A proline on a helix of the target lies at the centre of the binding site, surrounded by ring-shaped side chains from a nanobody's CDR2 and CDR3 loops. The target is 2-oxo-4-hydroxy-4-carboxy-5-ureidoimidazoline decarboxylase from commelinids, and the binder is a 125-residue VHH. All structures and outcomes here are computed, by scoring predicted interfaces, and none is measured.

Target sequence: MATLTVEDVLRVNGSRRFAVALAAASPFGSLADALLAARRIWRNEVDVPGWLEAFAANPPIGTTSLSISKWSKEEQSVARSTATHSTAQDLSEWNAKYRDKFGFVFLICATGRTAPEVLAELKRRYANTMIVELEIAAEEELKITELRLAKLFSPETAAPRL

Starting binder: QVQLVESGGGSVQAGGSLRLSCAASGSTSSLKIMGWFRQAPGKEREGVAALYPNFGLAYYANSVKGRFTVSLDNAKNTVYLQMNSLKPEDTALYYCAAAKNLGYQPLDPSYYDYWGQGTQVTVSA

Predicted starting complex, target first:
């Protein structure tokens, strides 16, 4: 059984609304049980401000900030290694355009995606309406959360102990 | 630049109703969130209601749920606060506020960039 604190969950998802709910649903008997609870809570119990809070905790794809977490670096590793100078510049410019239009950072679960693939998706999604894009961003945040929950349950991390 | 001008305040007896208006002017198409705040003498400014215009979502303080309604008239760039079943504890200076960035604590005044000058609401017993 894994008991999660609010702080444990905040390492996985930056929404306090989500973190309080998932911690309250613990302990979990397995990663699979935690993932089921996380999906239900995220989709059905977290409101839009809670989604926006989580979005705000993610760095833009390709950011060079020294404060970017180890997990964020791993998730973006293929995109970072495949970026040319011009692709990195385009990502920066389109991230800014996206943020200006939608009011939140461009969110994509970047694991295994190249920089050109991320850029193409960013350009495609830029054409969406506000509400369609909000829902897509929320689902991408859930994918990121699931990956990070798996890391949190890994024996080689500072995962909660039963 | 955004300017916000509140109106519709006044005095009313407990149980009565008032409708506050907030006319927005300037670069209003970029506003992502709009809200109503209030400040009673000797108290901190507190969130009352907020609206995400592009999502059609409204949020309310627990103390006003079921009594107050926030709405937007896009054609007039005007946000309204319909206040029903007013209580003496609703007496305060009411402010309209707005921001160009989405806030994730919609009733927290620190997320708002533009403020009106306020309109007084006084509810007598």
């Amino acid at each position: 059984m894994a008991t999660l604190t609010v702080e444990d969950v905040l390492r996985v998802n930056g929404s306090r609304r989500f973190a309080v709910a998932l911690a309250a649903a613990s302990p979990f008997g397995s990663l699979a049980d935690a993932l089921l609870a996380a999906r239900r809570i995220w989709r059905n119990e977290v409101d839009v401000p809670g989604w926006l809070e989580a979005f705000a905790a993610n760095p833009p794809i390709g950011t060079t900030s020294l404060s970017i977490s180890k997990w964020s670096k791993e998730e973006q590793s293929v995109a970072r290694s495949t970026a040319t100078h011009s692709t990195a510049q385009d990502l920066s410019e389109w991230n800014a355009k996206y943020r200006d239009k939608f009011g939140f950072v461009f969110l994509i679960c970047a694991t295994g995606r190249t920089a050109p693939e991320v850029l193409a998706e960013l350009k495609r999604r830029y054409a969406n309406t506000m509400i369609v894009e909000l829902e897509i961003a929320a689902e991408e945040e859930l994918k990121i959360t699931e990956l990070r929950l798996a890391k949190l349950f890994s024996p080689e991390t500072a995962a909660p102990r039963l | 630049q955004v300017q916000l001008v509140e109106s519709g305040g006044g005095s009313v007896q407990a149980g009565g109703s008032l409708r506050l208006s907030c006319a927005a002017s300037g670069s209003t198409s970029s506003l992502k969130i709009m809200g109503w705040f209030r400040q009673a003498p000797g108290k901190e400014r507190e969130g009352v209601a907020a609206l995400y215009p592009n999502f059609g979502l409204a949020y309310y303080a627990n103390s006003v749920k079921g009594r107050f309604t926030v709405s937007l008239d896009n054609a007039k760039n005007t946000v309204y606060l319909q206040m029903n079943s007013l209580k003496p504890e609703d007496t305060a200076l009411y402010y309209c506020a707005a921001a160009k960035n989405l806030g994730y604590q919609p009733l927290d005044p620190s997320y708002y960039d533009y403020w009106g000058q306020g309109t007084q609401v006084t509810v007598s017993a």

Numbering runs sequentially along each chain and follows no antibody scheme. The central proline is target Pro49, initially met by binder Tyr52, Tyr59, Tyr104 and Pro106. Each round makes one or more swaps in the parent, the best binder so far.

## Round 1: CDR3 swaps

Leu102Val + Gln105Ser + Pro106Ile + Leu107Tyr is far inferior by the score. In the parent, Leu102 rests against target Leu52, Gly103 and Phe104, and Pro106 against target Pro49. The variant cannot be placed reliably. Valine may be too short to reach the leucine's partners, but its effect is not separated from the others.

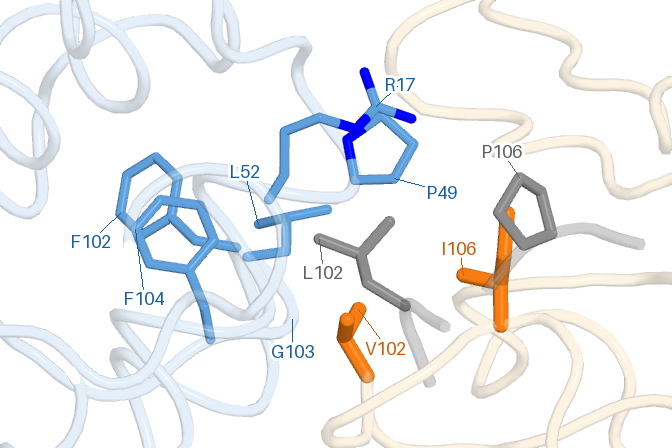
Leu102Val and Pro106Ile near target Pro49, Leu52 and Phe104, with old side chains gray, new ones orange and target residues blue. Throughout, dashed lines are the polar contacts of just the one model drawn; the discussion ignores those that don't recur across predictions.

## Round 2: CDR2 aromatics

Tyr52Leu + Phe55Val is predicted to bind much more weakly. Binder Tyr52 covers target Pro49 and Leu52, while binder Phe55 lies on a hydrophobic patch of target Val48, Met130, Ile131 and Leu134. Without these rings no dependable complex emerges, suggesting that size and shape matter alongside hydrophobicity.

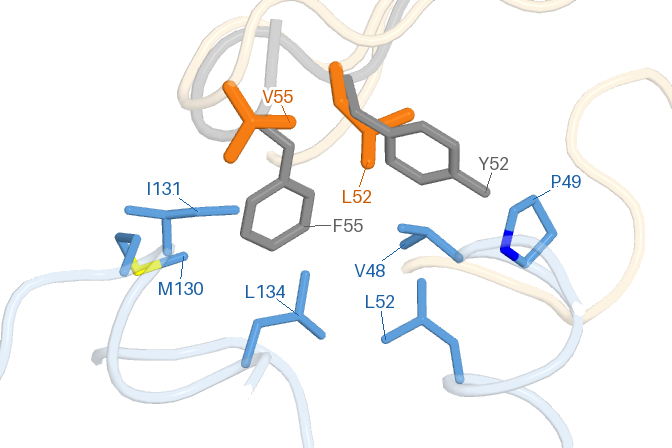
Tyr52Leu + Phe55Val overlaid on the parent's pose, near target Pro49, Leu52, Met130 and Leu134.

## Round 3: Position 59

The predicted effect of Tyr59Thr is strongly negative. The binder's tyrosine leans on target Pro49, and with threonine the binding orientation becomes uncertain. Aromatic faces pair well with proline rings, an interaction that a short, branched side chain probably cannot replace.

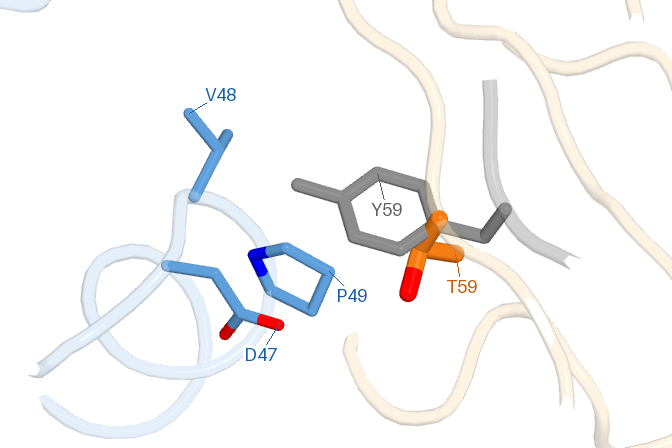
Tyr59Thr beside target Asp47, Val48 and Pro49.

## Round 4: Position 54

Asn54His is far superior by the score and becomes the parent. Both side chains contact target Met130, and binder Lys32 now reaches that methionine too. The imidazole ring may offer the flexible, sulfur-containing side chain a broader surface than the amide does.

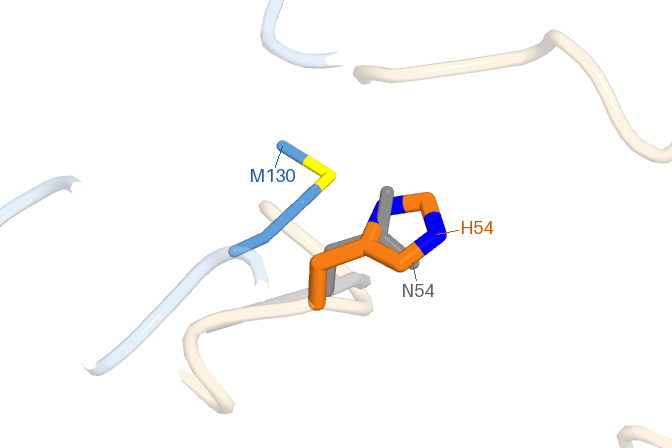
Asn54His beside target Met130.

## Round 5: Position 102

Leu102Glu has a large negative predicted effect. Leucine's contacts with target Leu52, Gly103 and Phe104 give way to an unreliable model. A likely reason is the cost of stripping water from a carboxylate against this mostly nonpolar surface.

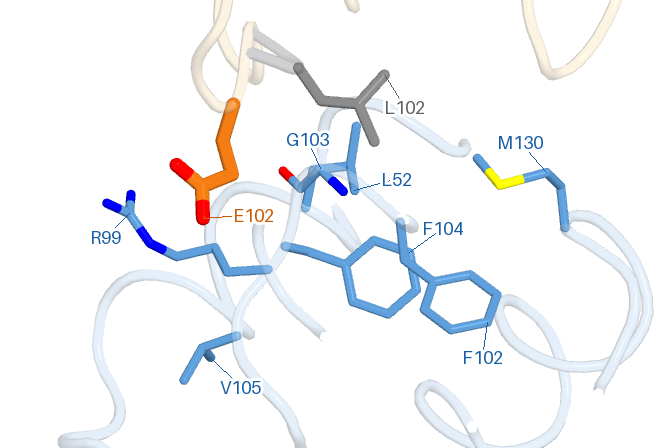
Leu102Glu among target Leu52, Phe102, Gly103 and Phe104.

## Round 6: Position 33

Ile33Thr leaves the score essentially unchanged and is not adopted. Neither side chain at this CDR1 position consistently touches the target. Binder Tyr52 gains a contact with target Val48, without evident benefit.

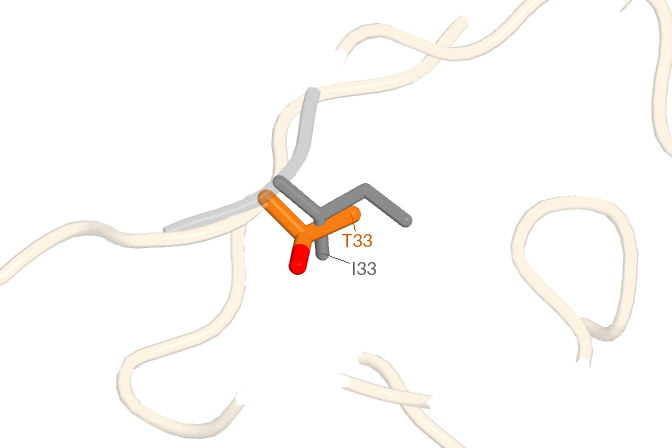
Ile33Thr, with no target residue close enough to draw.

## Round 7: CDR2 and CDR3

Phe55Tyr + Gly103Leu + Pro106Ile + Leu107Tyr is predicted to bind more tightly, and all four swaps carry forward. Binder Tyr55 keeps target Met130, Ile131 and Leu134 but releases Val48. Binder Ile106 takes over the contact with target Pro49, and binder Tyr59 gains target Asp47. The new Leu103, like the glycine before it, only grazes target Leu52, and position 107 still has no steady partner. The gain cannot be assigned to any one swap.

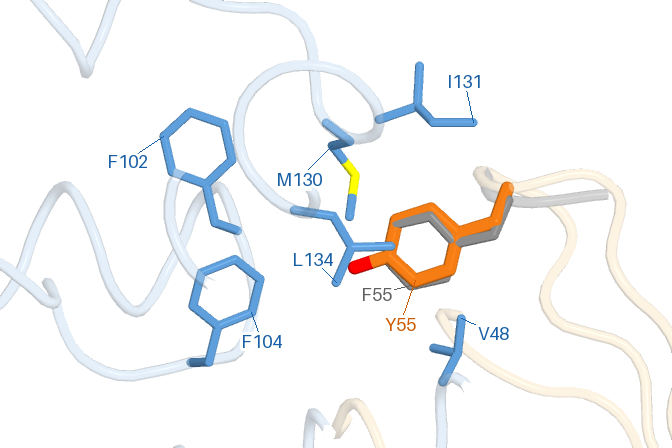
Phe55Tyr among target Val48, Phe102, Met130, Ile131 and Leu134.

## Round 8: Peripheral positions

His54Asn + Leu103Gly + Gln105Lys + Tyr111Asn scores far below the parent. Before and after, binder positions 54 and 103 merely brush target Met130 and Leu52 respectively, while 105 and 111 make no lasting contact. The contacts do not explain the drop, though round 4 makes the loss of histidine a plausible contributor.

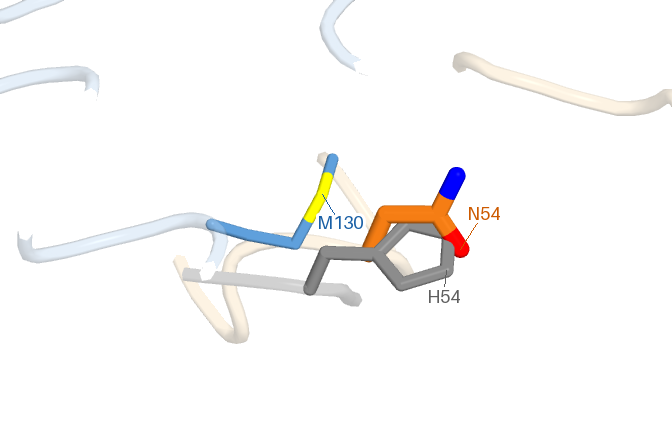
His54Asn beside target Met130.

## Round 9: Positions 102 and 104

Much weaker binding is predicted for Leu102Glu + Tyr104Met. The parent's Leu102 meets target Leu52 and Gly103, and its Tyr104 lies along target Pro49, Leu52, Glu53 and Ala56. The variant has no trustworthy placement. Glutamate alone does similar damage in round 5, so little can be inferred about methionine.

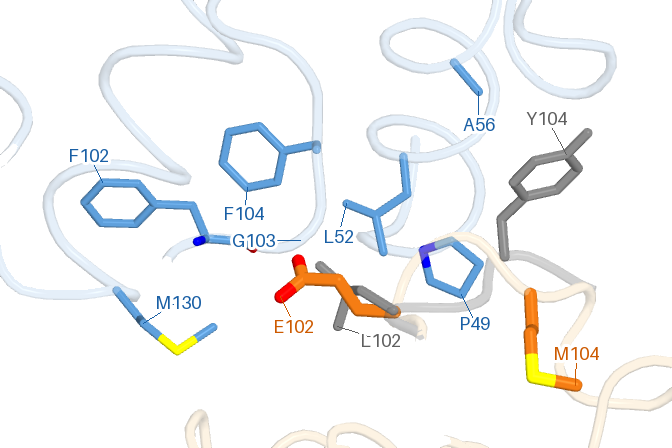
Leu102Glu + Tyr104Met overlaid on the parent's pose, near target Pro49, Leu52, Ala56 and Gly103.

## Round 10: Position 105

By the score, Gln105Leu is greatly inferior. Neither residue steadily engages the target, so the contacts offer no explanation. An effect on the conformation of CDR3 is one possibility.

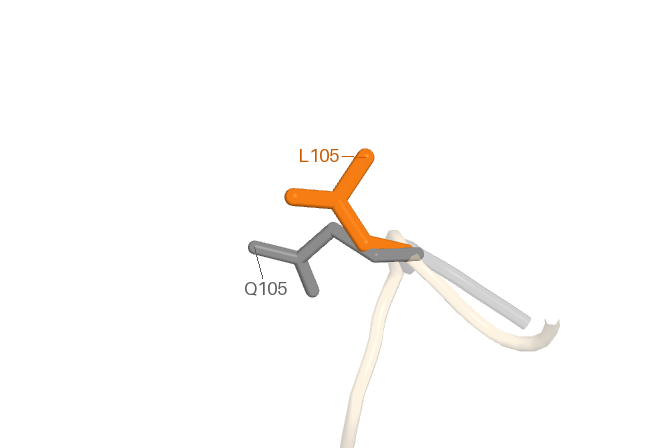
Gln105Leu, with no target residue near enough to show.

## Round 11: All three loops

Lys32Val + His54Phe + Tyr59Met + Tyr104His has a strongly negative predicted effect. In the parent, Lys32 and His54 touch the target only lightly, whereas Tyr59 spans target Asp47, Val48 and Pro49 and hydrogen-bonds to the Val48 backbone. The variant's position is uncertain. Replacing that tyrosine together with binder Tyr104 may dismantle the enclosure around the target proline, although no swap is isolated.

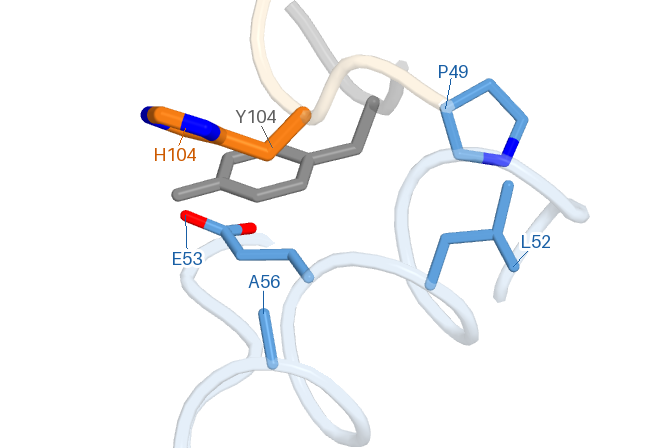
Tyr104His overlaid on the parent's pose, beside target Pro49, Leu52, Glu53 and Ala56.

## Round 12: CDR1 and CDR2

Lys32Leu + His54Ile + Leu57Tyr + Tyr59Leu is expected to bind far more weakly. Binder Leu57 and Tyr59 both adjoin target Val48 in the parent, and the variant yields no convincing complex. Crowding at 57 or loss of the rings at 54 and 59 could each contribute.

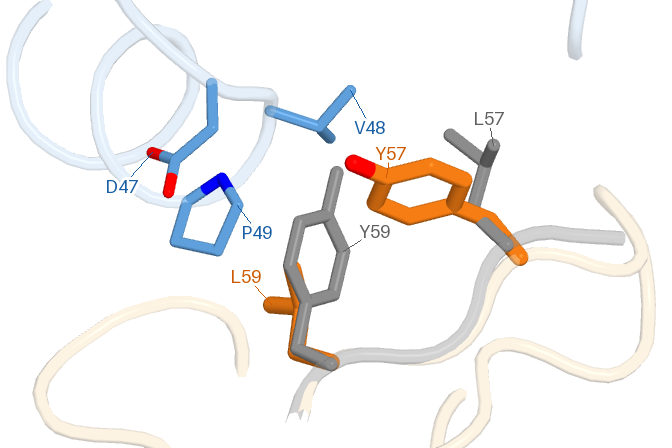
Leu57Tyr and Tyr59Leu overlaid on the parent's pose, near target Asp47, Val48 and Pro49.

## Round 13: Position 104

Tyr104Ile is far inferior by the score. Tyrosine stretches along the target helix from Pro49 to Ala56, whereas the isoleucine variant cannot be positioned with confidence. This single swap suggests that the helix face needs a broad ring, which a compact, branched hydrocarbon cannot imitate.

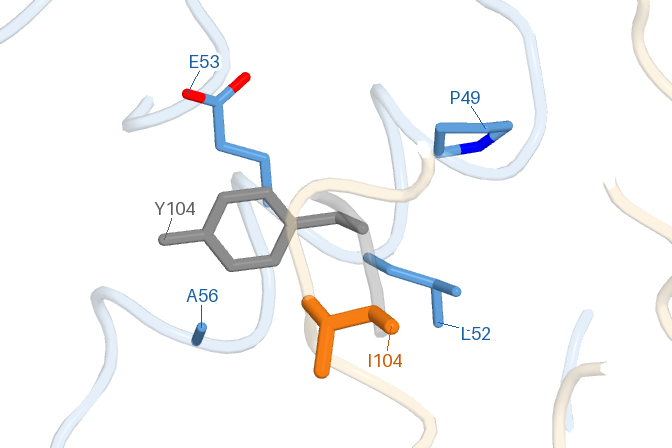
Tyr104Ile overlaid on the parent's pose, along target Pro49, Leu52, Glu53 and Ala56.

## Round 14: Positions 32, 54, 55 and 106

For Lys32Arg + His54Asn + Tyr55Phe + Ile106Ala, the predicted effect is large and negative. Binder Arg32 hydrogen-bonds to the backbone of target Asp100 and Lys101, which lysine only skims, and contacts target Gly103. Binder Asn54 settles against target Met130, and binder Phe55 trades target Ile131 for Val48. Binder Ala106, however, no longer reaches target Pro49. That gap or the missing histidine may outweigh the new hydrogen bonds.

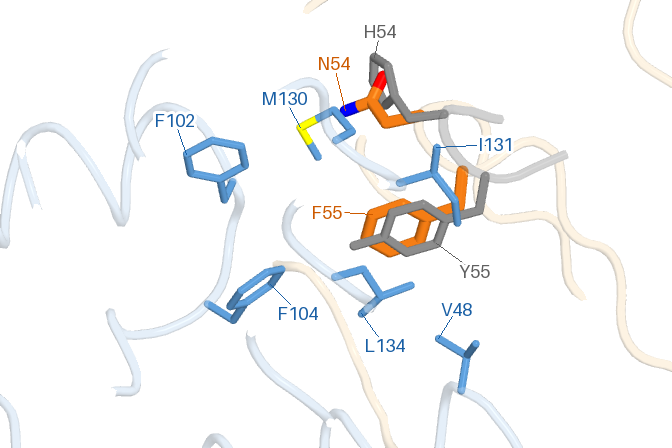
Tyr55Phe and His54Asn near target Val48, Met130, Ile131 and Leu134.

## Round 15: Positions 33 and 100

Ile33Thr + Lys100Arg has a positive predicted effect and becomes the parent. Neither position holds a steady target contact before or after, and binder Tyr59 loses target Asp47, so the contacts leave the gain unexplained. The neutral result in round 6 points toward the arginine or the combination, but it comes from a different parent.

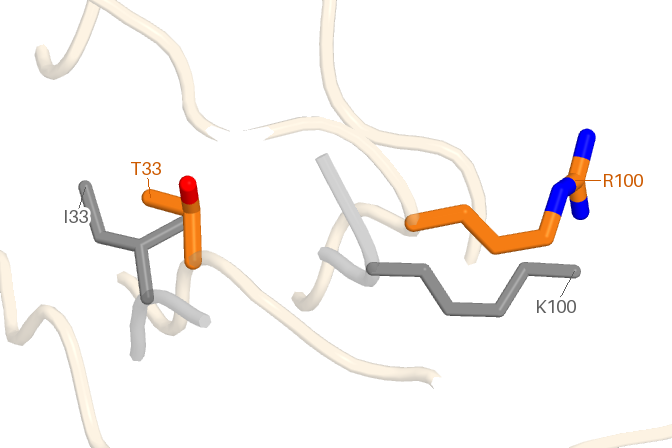
Ile33Thr + Lys100Arg, with no target residue within drawing range.

## Round 16: Positions 55, 59, 104 and 106

Tyr55Leu + Tyr59Lys + Tyr104His + Ile106Leu is predicted to bind more weakly. Binder Leu55 loses target Ile131 and the hydrogen bond that this parent's Tyr55 makes to the backbone of target Phe102. Binder Lys59 forms a salt bridge with target Asp47 but gives up Val48. Binder His104 falls short of target Ala56, and binder Leu106 scarcely meets target Pro49.

Elsewhere in the binder, Lys32 gains target Phe102 and Met130, His54 gains target Met130, and Leu57 loses target Ile131. The new interactions apparently do not repay the thinner packing.

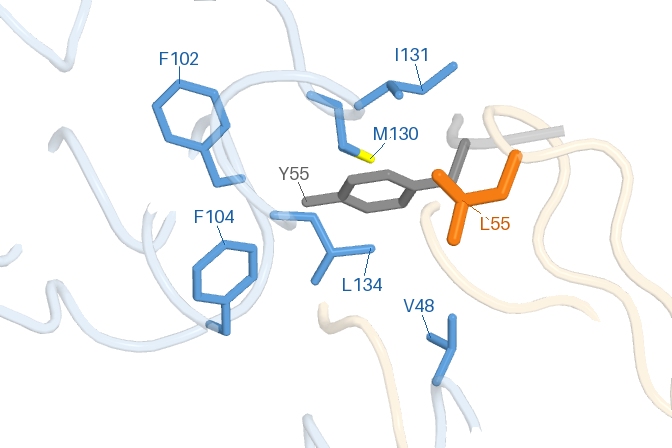
Tyr55Leu among target Phe102, Met130, Ile131 and Leu134.

## Round 17: Positions 57 and 112

Leu57Thr + Tyr112Val is greatly inferior by the score. Binder Leu57 bridges target Val48 and Ile131, and the shorter, more polar threonine holds neither. Position 112 has no steady target contact in either form. The lost bridge is the visible candidate, though an indirect effect of valine remains possible.

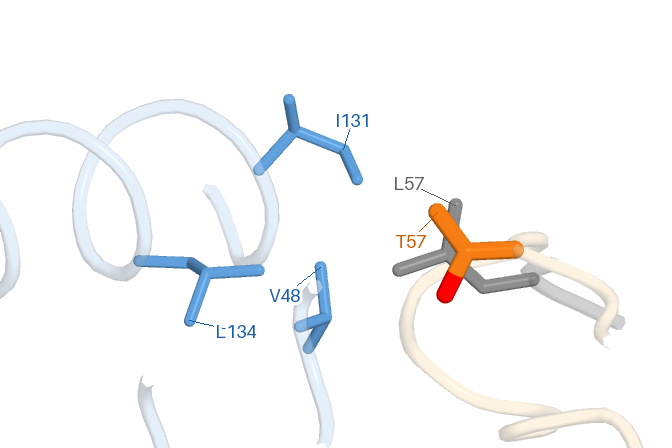
Leu57Thr near target Val48, Ile131 and Leu134.

## The final design and the target's preferences

The best design is that of round 15, far superior to the start by the score and with a confidently predicted interface. It carries Ile33Thr + Asn54His + Phe55Tyr + Lys100Arg + Gly103Leu + Pro106Ile + Leu107Tyr.

Final binder: QVQLVESGGGSVQAGGSLRLSCAASGSTSSLKTMGWFRQAPGKEREGVAALYPHYGLAYYANSVKGRFTVSLDNAKNTVYLQMNSLKPEDTALYYCAAARNLLYQIYDPSYYDYWGQGTQVTVSA

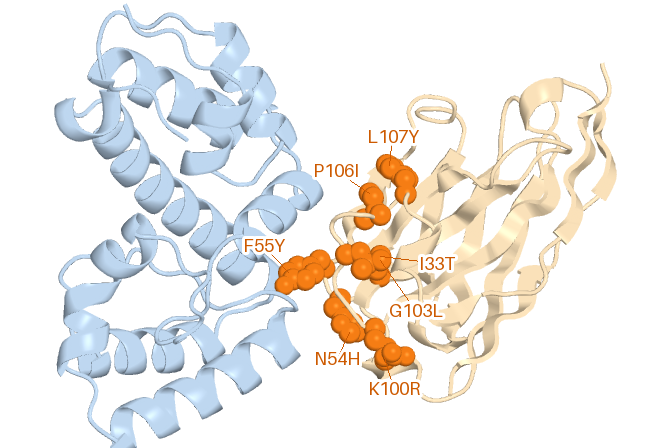
The final complex, with the target pale blue, the binder pale orange and side chains that differ from the start as orange spheres.

The predictions favor an aromatic enclosure around target Pro49, built from binder tyrosines at 52, 59 and 104 and completed by isoleucine or proline at 106. Single swaps support the tyrosines at 59 and 104 most directly. Leucines suit the nonpolar flanks, with binder 57 against target Val48 and Ile131, and binder 102 against target Leu52 and Gly103.

Over target Met130, Ile131 and Leu134, the models favor a ring at binder 55, where tyrosine can also hydrogen-bond to the target Phe102 backbone. Histidine is preferred to asparagine at binder 54, although it is not among the final steady contacts. At the edge, binder Lys32 hydrogen-bonds to the target Asp100 backbone.

The predictions disfavor shrinking the binder's interface rings, placing glutamate at 102, and trading packing for new polar bonds. Positions without steady contacts also need care, since glutamine is strongly favored over leucine at binder 105.